Reading a nanobody interface, edit by edit

The target is an RNA-binding S4 domain-containing protein from Enterobacterales, or possibly one domain of it. The nanobody's site spans several strands, neighboring loops and part of a helix.

Target sequence: MKEKPTETVRLDKWLWAARFYKTRALAREMIEGGKVHYNGQRSKPGKIVELDAMLTLRQGNDERTVRIIGITEQRRPASEAVNLYEETAESIEKREKNGPGAQNERPDHAAP

Starting nanobody: EVQLVESGGGLVQAGGSLRLSCVASGILSSDAFLAWYRQPPGNERDWVATIYVDWIKYADSVKGRFTVSRDNAKNTLYLQMNSLEPEDTATYYCWDVLDDIWGQGTLVTVSS

Numbering runs sequentially along each chain, without an antibody scheme. Every structure and outcome here is a computed prediction, and none comes from an experiment. Each variant is made from, and compared with, the parent, meaning the best design so far.

Q: Binder F33 in CDR1 rests against target G40, M54, T56 and T65, while binder V53 in CDR2 touches target E90. What do F33H and V53H do together?

A: They are predicted to impair binding severely, and no reliable pose emerges. A smaller, more polar ring may cover the patch under F33 poorly, although either edit could be responsible.

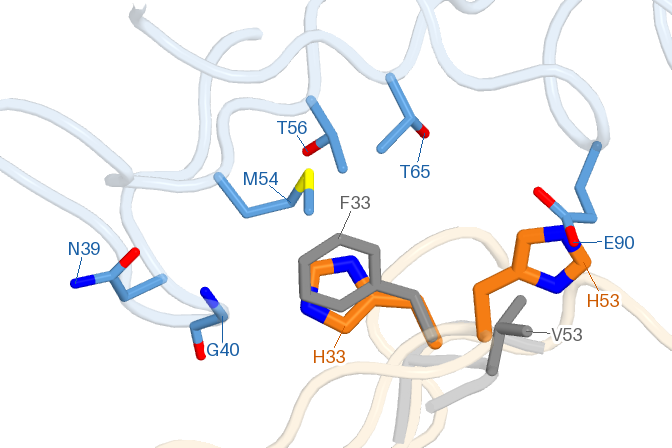
F33H and V53H overlaid on the parent's pose, with old side chains gray, new ones orange, and target N39, G40, M54, T56, T65 and E90 blue. Throughout, dashed lines are the polar contacts of just the one model drawn; the text counts only contacts that most of the models share.

Q: Binder Y52 in CDR2 lies against target M54, T65 and T88 and hydrogen-bonds to T88. Binder S29 in CDR1 has no lasting contact. How does S29T with Y52F fare?

A: This variant is far inferior by the score. T29 stays unengaged, while F52 touches target M54, T88 and E90. Losing the hydrogen bond and the T65 contact may be the cost, but the pair does not isolate it.

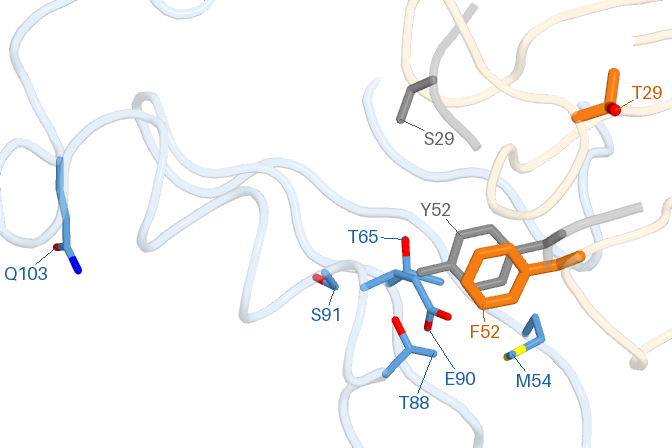
Y52F and S29T, with target M54, T65, T88, E90, S91 and Q103.

Q: In CDR2, binder T50 touches target N39 and hydrogen-bonds to its backbone. Binder W55 covers target N39 and M54 and hydrogen-bonds to the backbone of target D52. What follows from T50N with W55T?

A: Binding is predicted to be greatly impaired. The nanobody cannot be placed with confidence, perhaps because two backbone hydrogen bonds and a broad aromatic surface are disturbed at once.

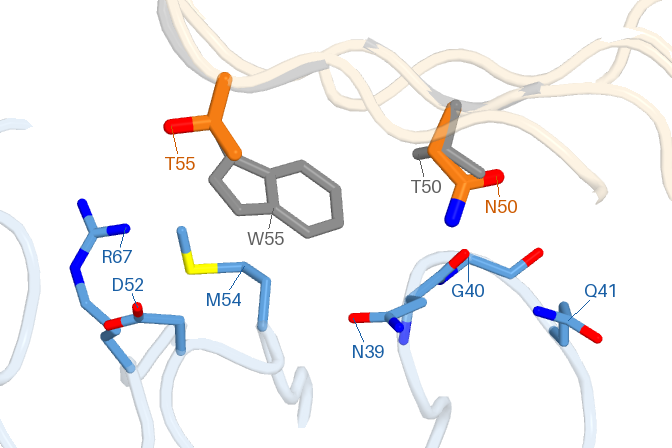
W55T and T50N on the parent's pose, with target N39, G40, Q41, D52, M54 and R67.

Q: Y52E and V53K put charges where the binder meets target M54, T65 and T88, and target E90, respectively. How does the variant compare?

A: By the score it is far inferior, and its pose is uncertain. Glutamate probably substitutes poorly for a ring lying against methionine, though this variant cannot separate its effect from the lysine's.

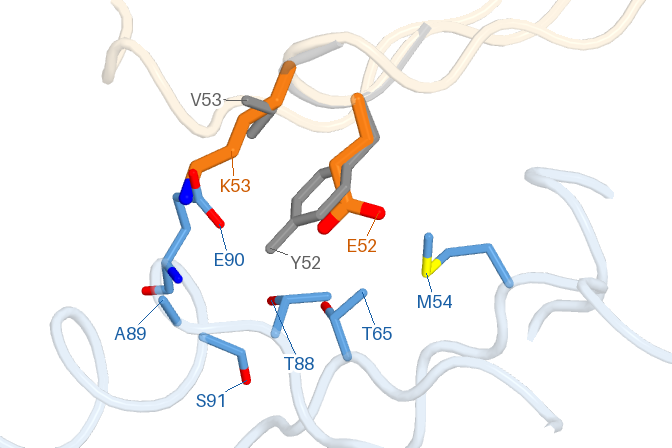
Y52E and V53K on the parent's pose, with target M54, T65, T88, A89, E90 and S91.

Q: Binder W55 meets target N39, D52 and M54, and binder W95 in CDR3 leans on target H37. What happens with W55L and W95Y?

A: The pair is predicted to impair binding sharply. No dependable pose results. Both replacements are smaller, and leucine has no side-chain hydrogen bond donor, so either site might be weakened.

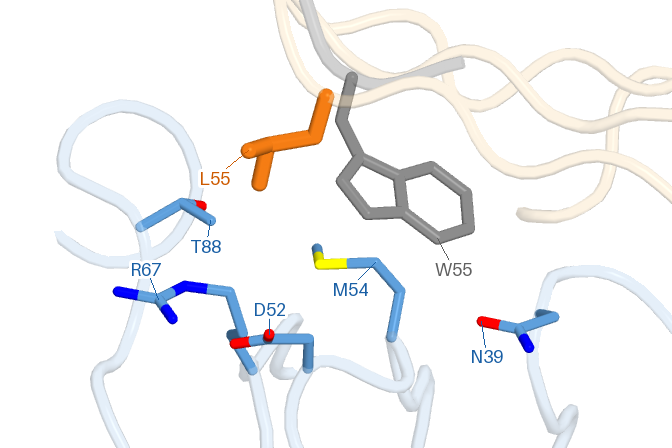
W55L, with target N39, D52, M54, R67 and T88.

Q: In CDR1, binder I27 makes no regular contact and binder D31 touches target E90. What is the effect of I27Q with D31N?

A: The variant is inferior by the score. Q27 remains out of contact, while N31 keeps touching E90 and adds a hydrogen bond to its backbone. These contacts do not explain the decline.

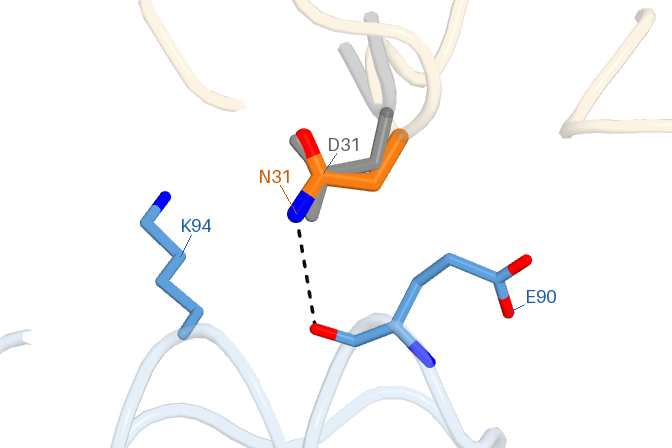
D31N, with target E90 and K94.

Q: Binder V53 sits against target E90, and binder K57, also in CDR2, only grazes target N39. What comes of V53Y with K57T?

A: Predicted binding is heavily impaired, with no trustworthy pose. Tyrosine might crowd the target helix, or threonine might unsettle CDR2.

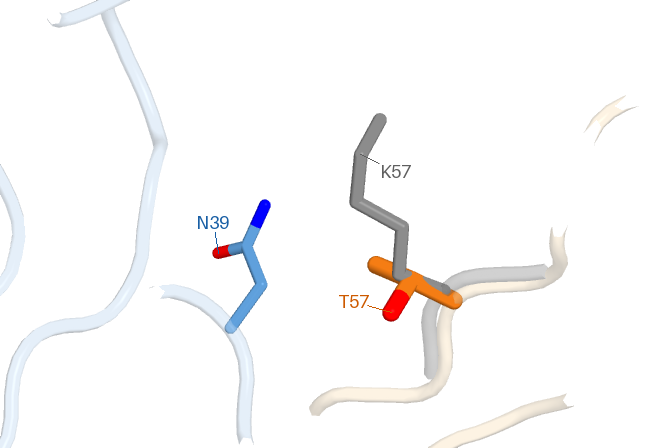
K57T on the parent's pose, with target N39.

Q: Y52F alone removes just the binder hydroxyl, on a residue that hydrogen-bonds to target T88 and touches M54 and T65. What is the result?

A: It is far inferior by the score, and the pose is unresolved. Y52F is therefore harmful without S29T. The hydroxyl may help seat this ring, through either its hydrogen bond or its extra reach.

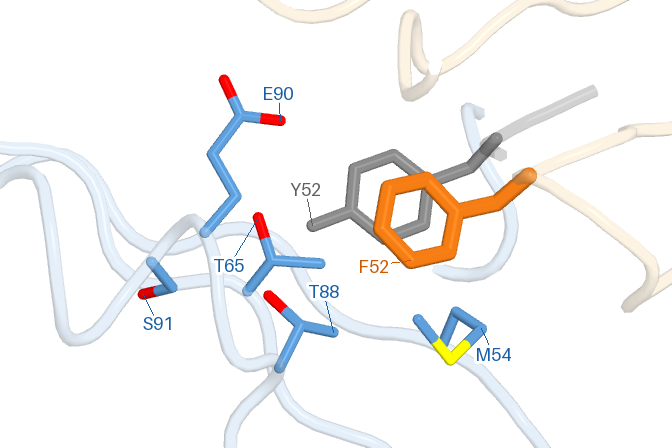
Y52F, with target M54, T65, T88, E90 and S91.

Q: Binder T50 touches target N39 and bonds to its backbone. What does T50I do?

A: It is predicted to impair binding strongly, leaving no convincing placement. Isoleucine is bulkier and has no hydroxyl, so it probably crowds the target loop while leaving a backbone group without a partner.

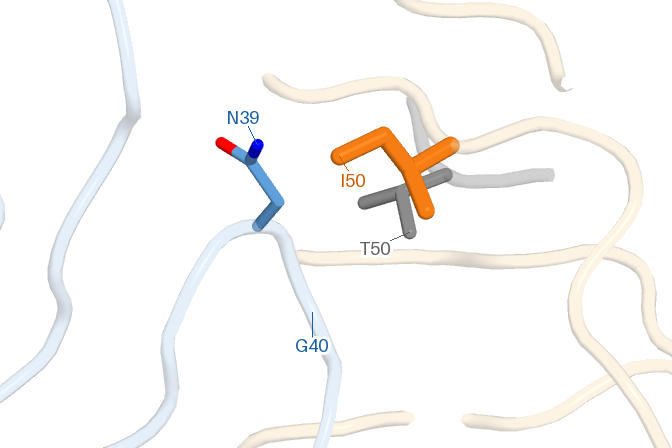
T50I, with target N39 and G40.

Q: At the same binder position beside target N39, what does T50S do?

A: This edit is predicted to improve binding, and the variant becomes the parent. S50 keeps the backbone hydrogen bond but no longer presses on N39, which binder F33 now touches. Dropping the methyl group while keeping the hydroxyl may let the target loop settle more comfortably.

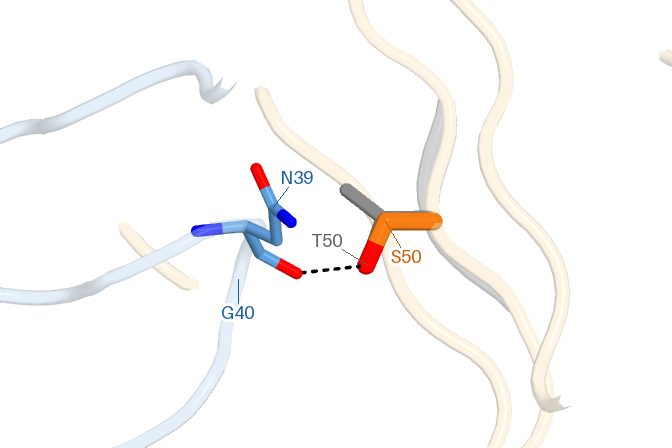
T50S, with target N39 and G40.

Q: Binder V97 in CDR3 contacts target H37 and G40. With S50 in place, how does V97G fare?

A: The variant is far inferior to the parent by the score. G97 holds no stable contact and binder L98 loses target T56, although binder W95 gains target G40. Glycine likely leaves a gap and loosens CDR3.

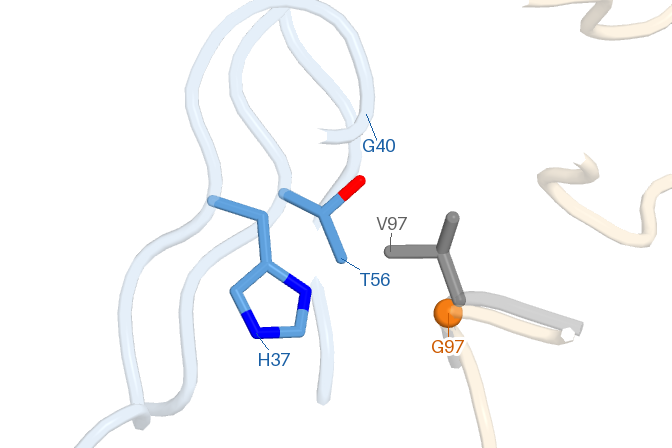
V97G, with target H37, G40 and T56.

Q: Binder F33 now spans target N39, G40, M54, T56 and T65. What changes with F33L?

A: A large impairment of binding is predicted. L33 reaches only G40, and binder K57 comes to rest on target N39. Hydrophobicity alone seems insufficient here, since leucine lacks the flat ring that bridges the target's loop and strands.

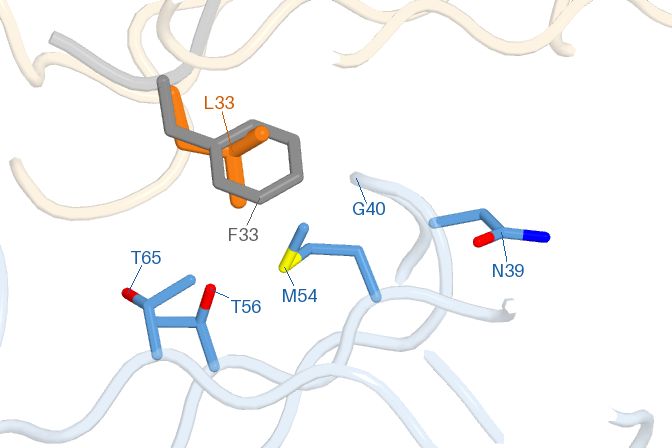
F33L, with target N39, G40, M54, T56 and T65.

Q: Binder Y52 contacts target M54, T65 and T88, with a hydrogen bond to T88, and binder V53 touches target E90. What do Y52W and V53K do together?

A: The variant is superior by the score, and both edits join T50S in the parent. W52 lies on target M54 and T88 without the hydrogen bond, K53 has no persistent contact, and the pose shifts. Binder S29 now touches target E90, while binder D31 moves its packing from E90 to target A89 and hydrogen-bonds to that backbone. Binder F33 loses target T56, and binder V97 loses target H37.

The larger ring may compensate for the missing hydroxyl by supporting a different seating, but neither edit is tested alone. V53K also appeared with Y52E, so the contrast between those variants suggests that its partner at binder position 52 matters.

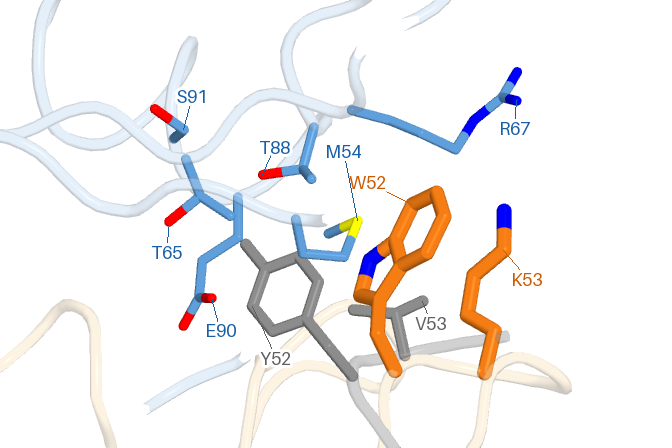
Y52W and V53K, with target M54, T65, R67, T88, E90 and S91.

Q: In the shifted pose, binder L98 in CDR3 nestles among target E63, R64, E90, S91 and K94, with a backbone hydrogen bond to K94. What follows from L98V?

A: Binding is predicted to be severely impaired. V98 touches only K94, without the hydrogen bond, and binder D31 stops packing against target A89. Valine is shorter and branches closer to the backbone, so it probably cannot fill the space between strand and helix.

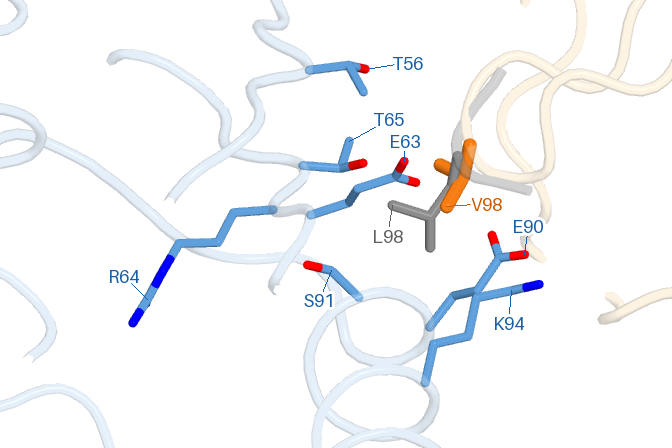
L98V, with target T56, E63, R64, T65, E90, S91 and K94.

Q: Binder D100 in CDR3 has no consistent contact with the target. How does D100T compare?

A: By the score, it is inferior. T100 is likewise unengaged, and binder framework residue W47 gains a contact with target G40. The contacts offer no clear cause, though an effect on the shape of CDR3 is possible.

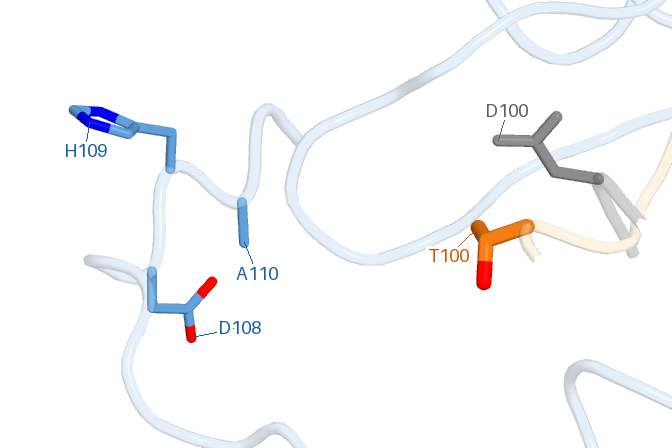
D100T, with target D108, H109 and A110.

Q: Binder F33 covers target N39, G40, M54 and T65, whereas binder D100 has no regular partner. What happens with F33Y and D100E?

A: Together they are predicted to impair binding greatly, and no reliable pose is found. The added hydroxyl may fit badly in the patch under F33, but D100T shows that position 100 can matter too.

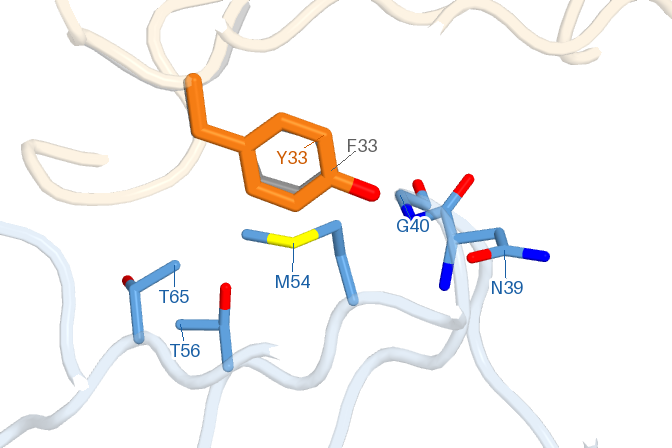
F33Y, with target N39, G40, M54, T56 and T65.

Q: Binder W95 still rests on target H37. What is the effect of W95Q?

A: The variant is far inferior by the score, with its placement uncertain. A flexible, polar glutamine probably cannot replace the broad ring that tryptophan offers the histidine.

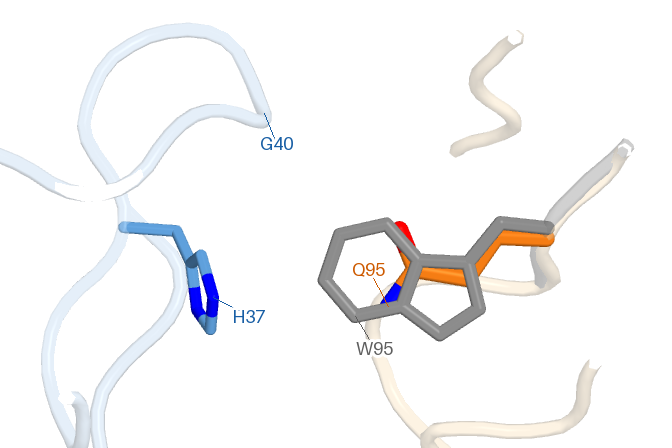
W95Q, with target H37 and G40.

The best design overall carries T50S, Y52W and V53K. It is far superior to the starting nanobody by the score, and its interface is predicted with confidence.

Final nanobody: EVQLVESGGGLVQAGGSLRLSCVASGILSSDAFLAWYRQPPGNERDWVASIWKDWIKYADSVKGRFTVSRDNAKNTLYLQMNSLEPEDTATYYCWDVLDDIWGQGTLVTVSS

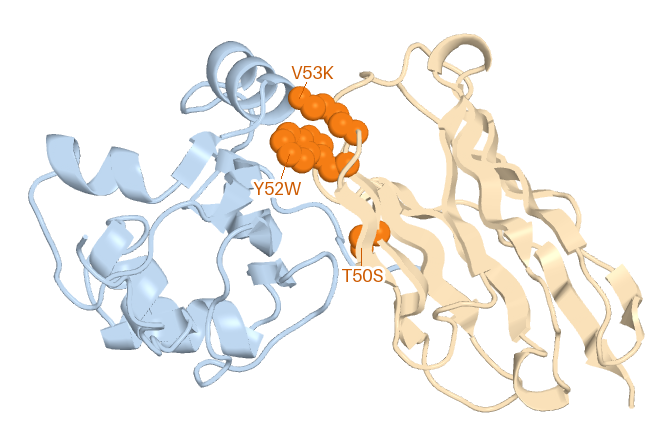
The whole final complex, with the target pale blue, the binder pale orange and the side chains that differ from the start as orange spheres.

For this target, the predictions favor a binder with a broad aromatic face. Binder F33, W52 and W55 surround target M54, and binder W95 covers target H37. Hydrogen bonds to the target's backbone accompany these rings: binder S50 to target N39, binder Y37 to target G40, binder W55 to target D52, and binder D31 to target A89 and E90. Binder position 50 does best with a small hydroxyl side chain, and position 52 with tryptophan, tested only alongside K53. In CDR3, the predictions favor aliphatic side chains with enough reach, with V97 against target T56 and L98 between the target's strand and helix.

They argue against shrinking the binder's aromatic residues, putting a bulky nonpolar group at position 50, or shortening positions 97 and 98. Even binder D100, without a lasting contact, is best kept on this evidence, and seemingly conservative edits such as Y52F and L98V carry large predicted costs.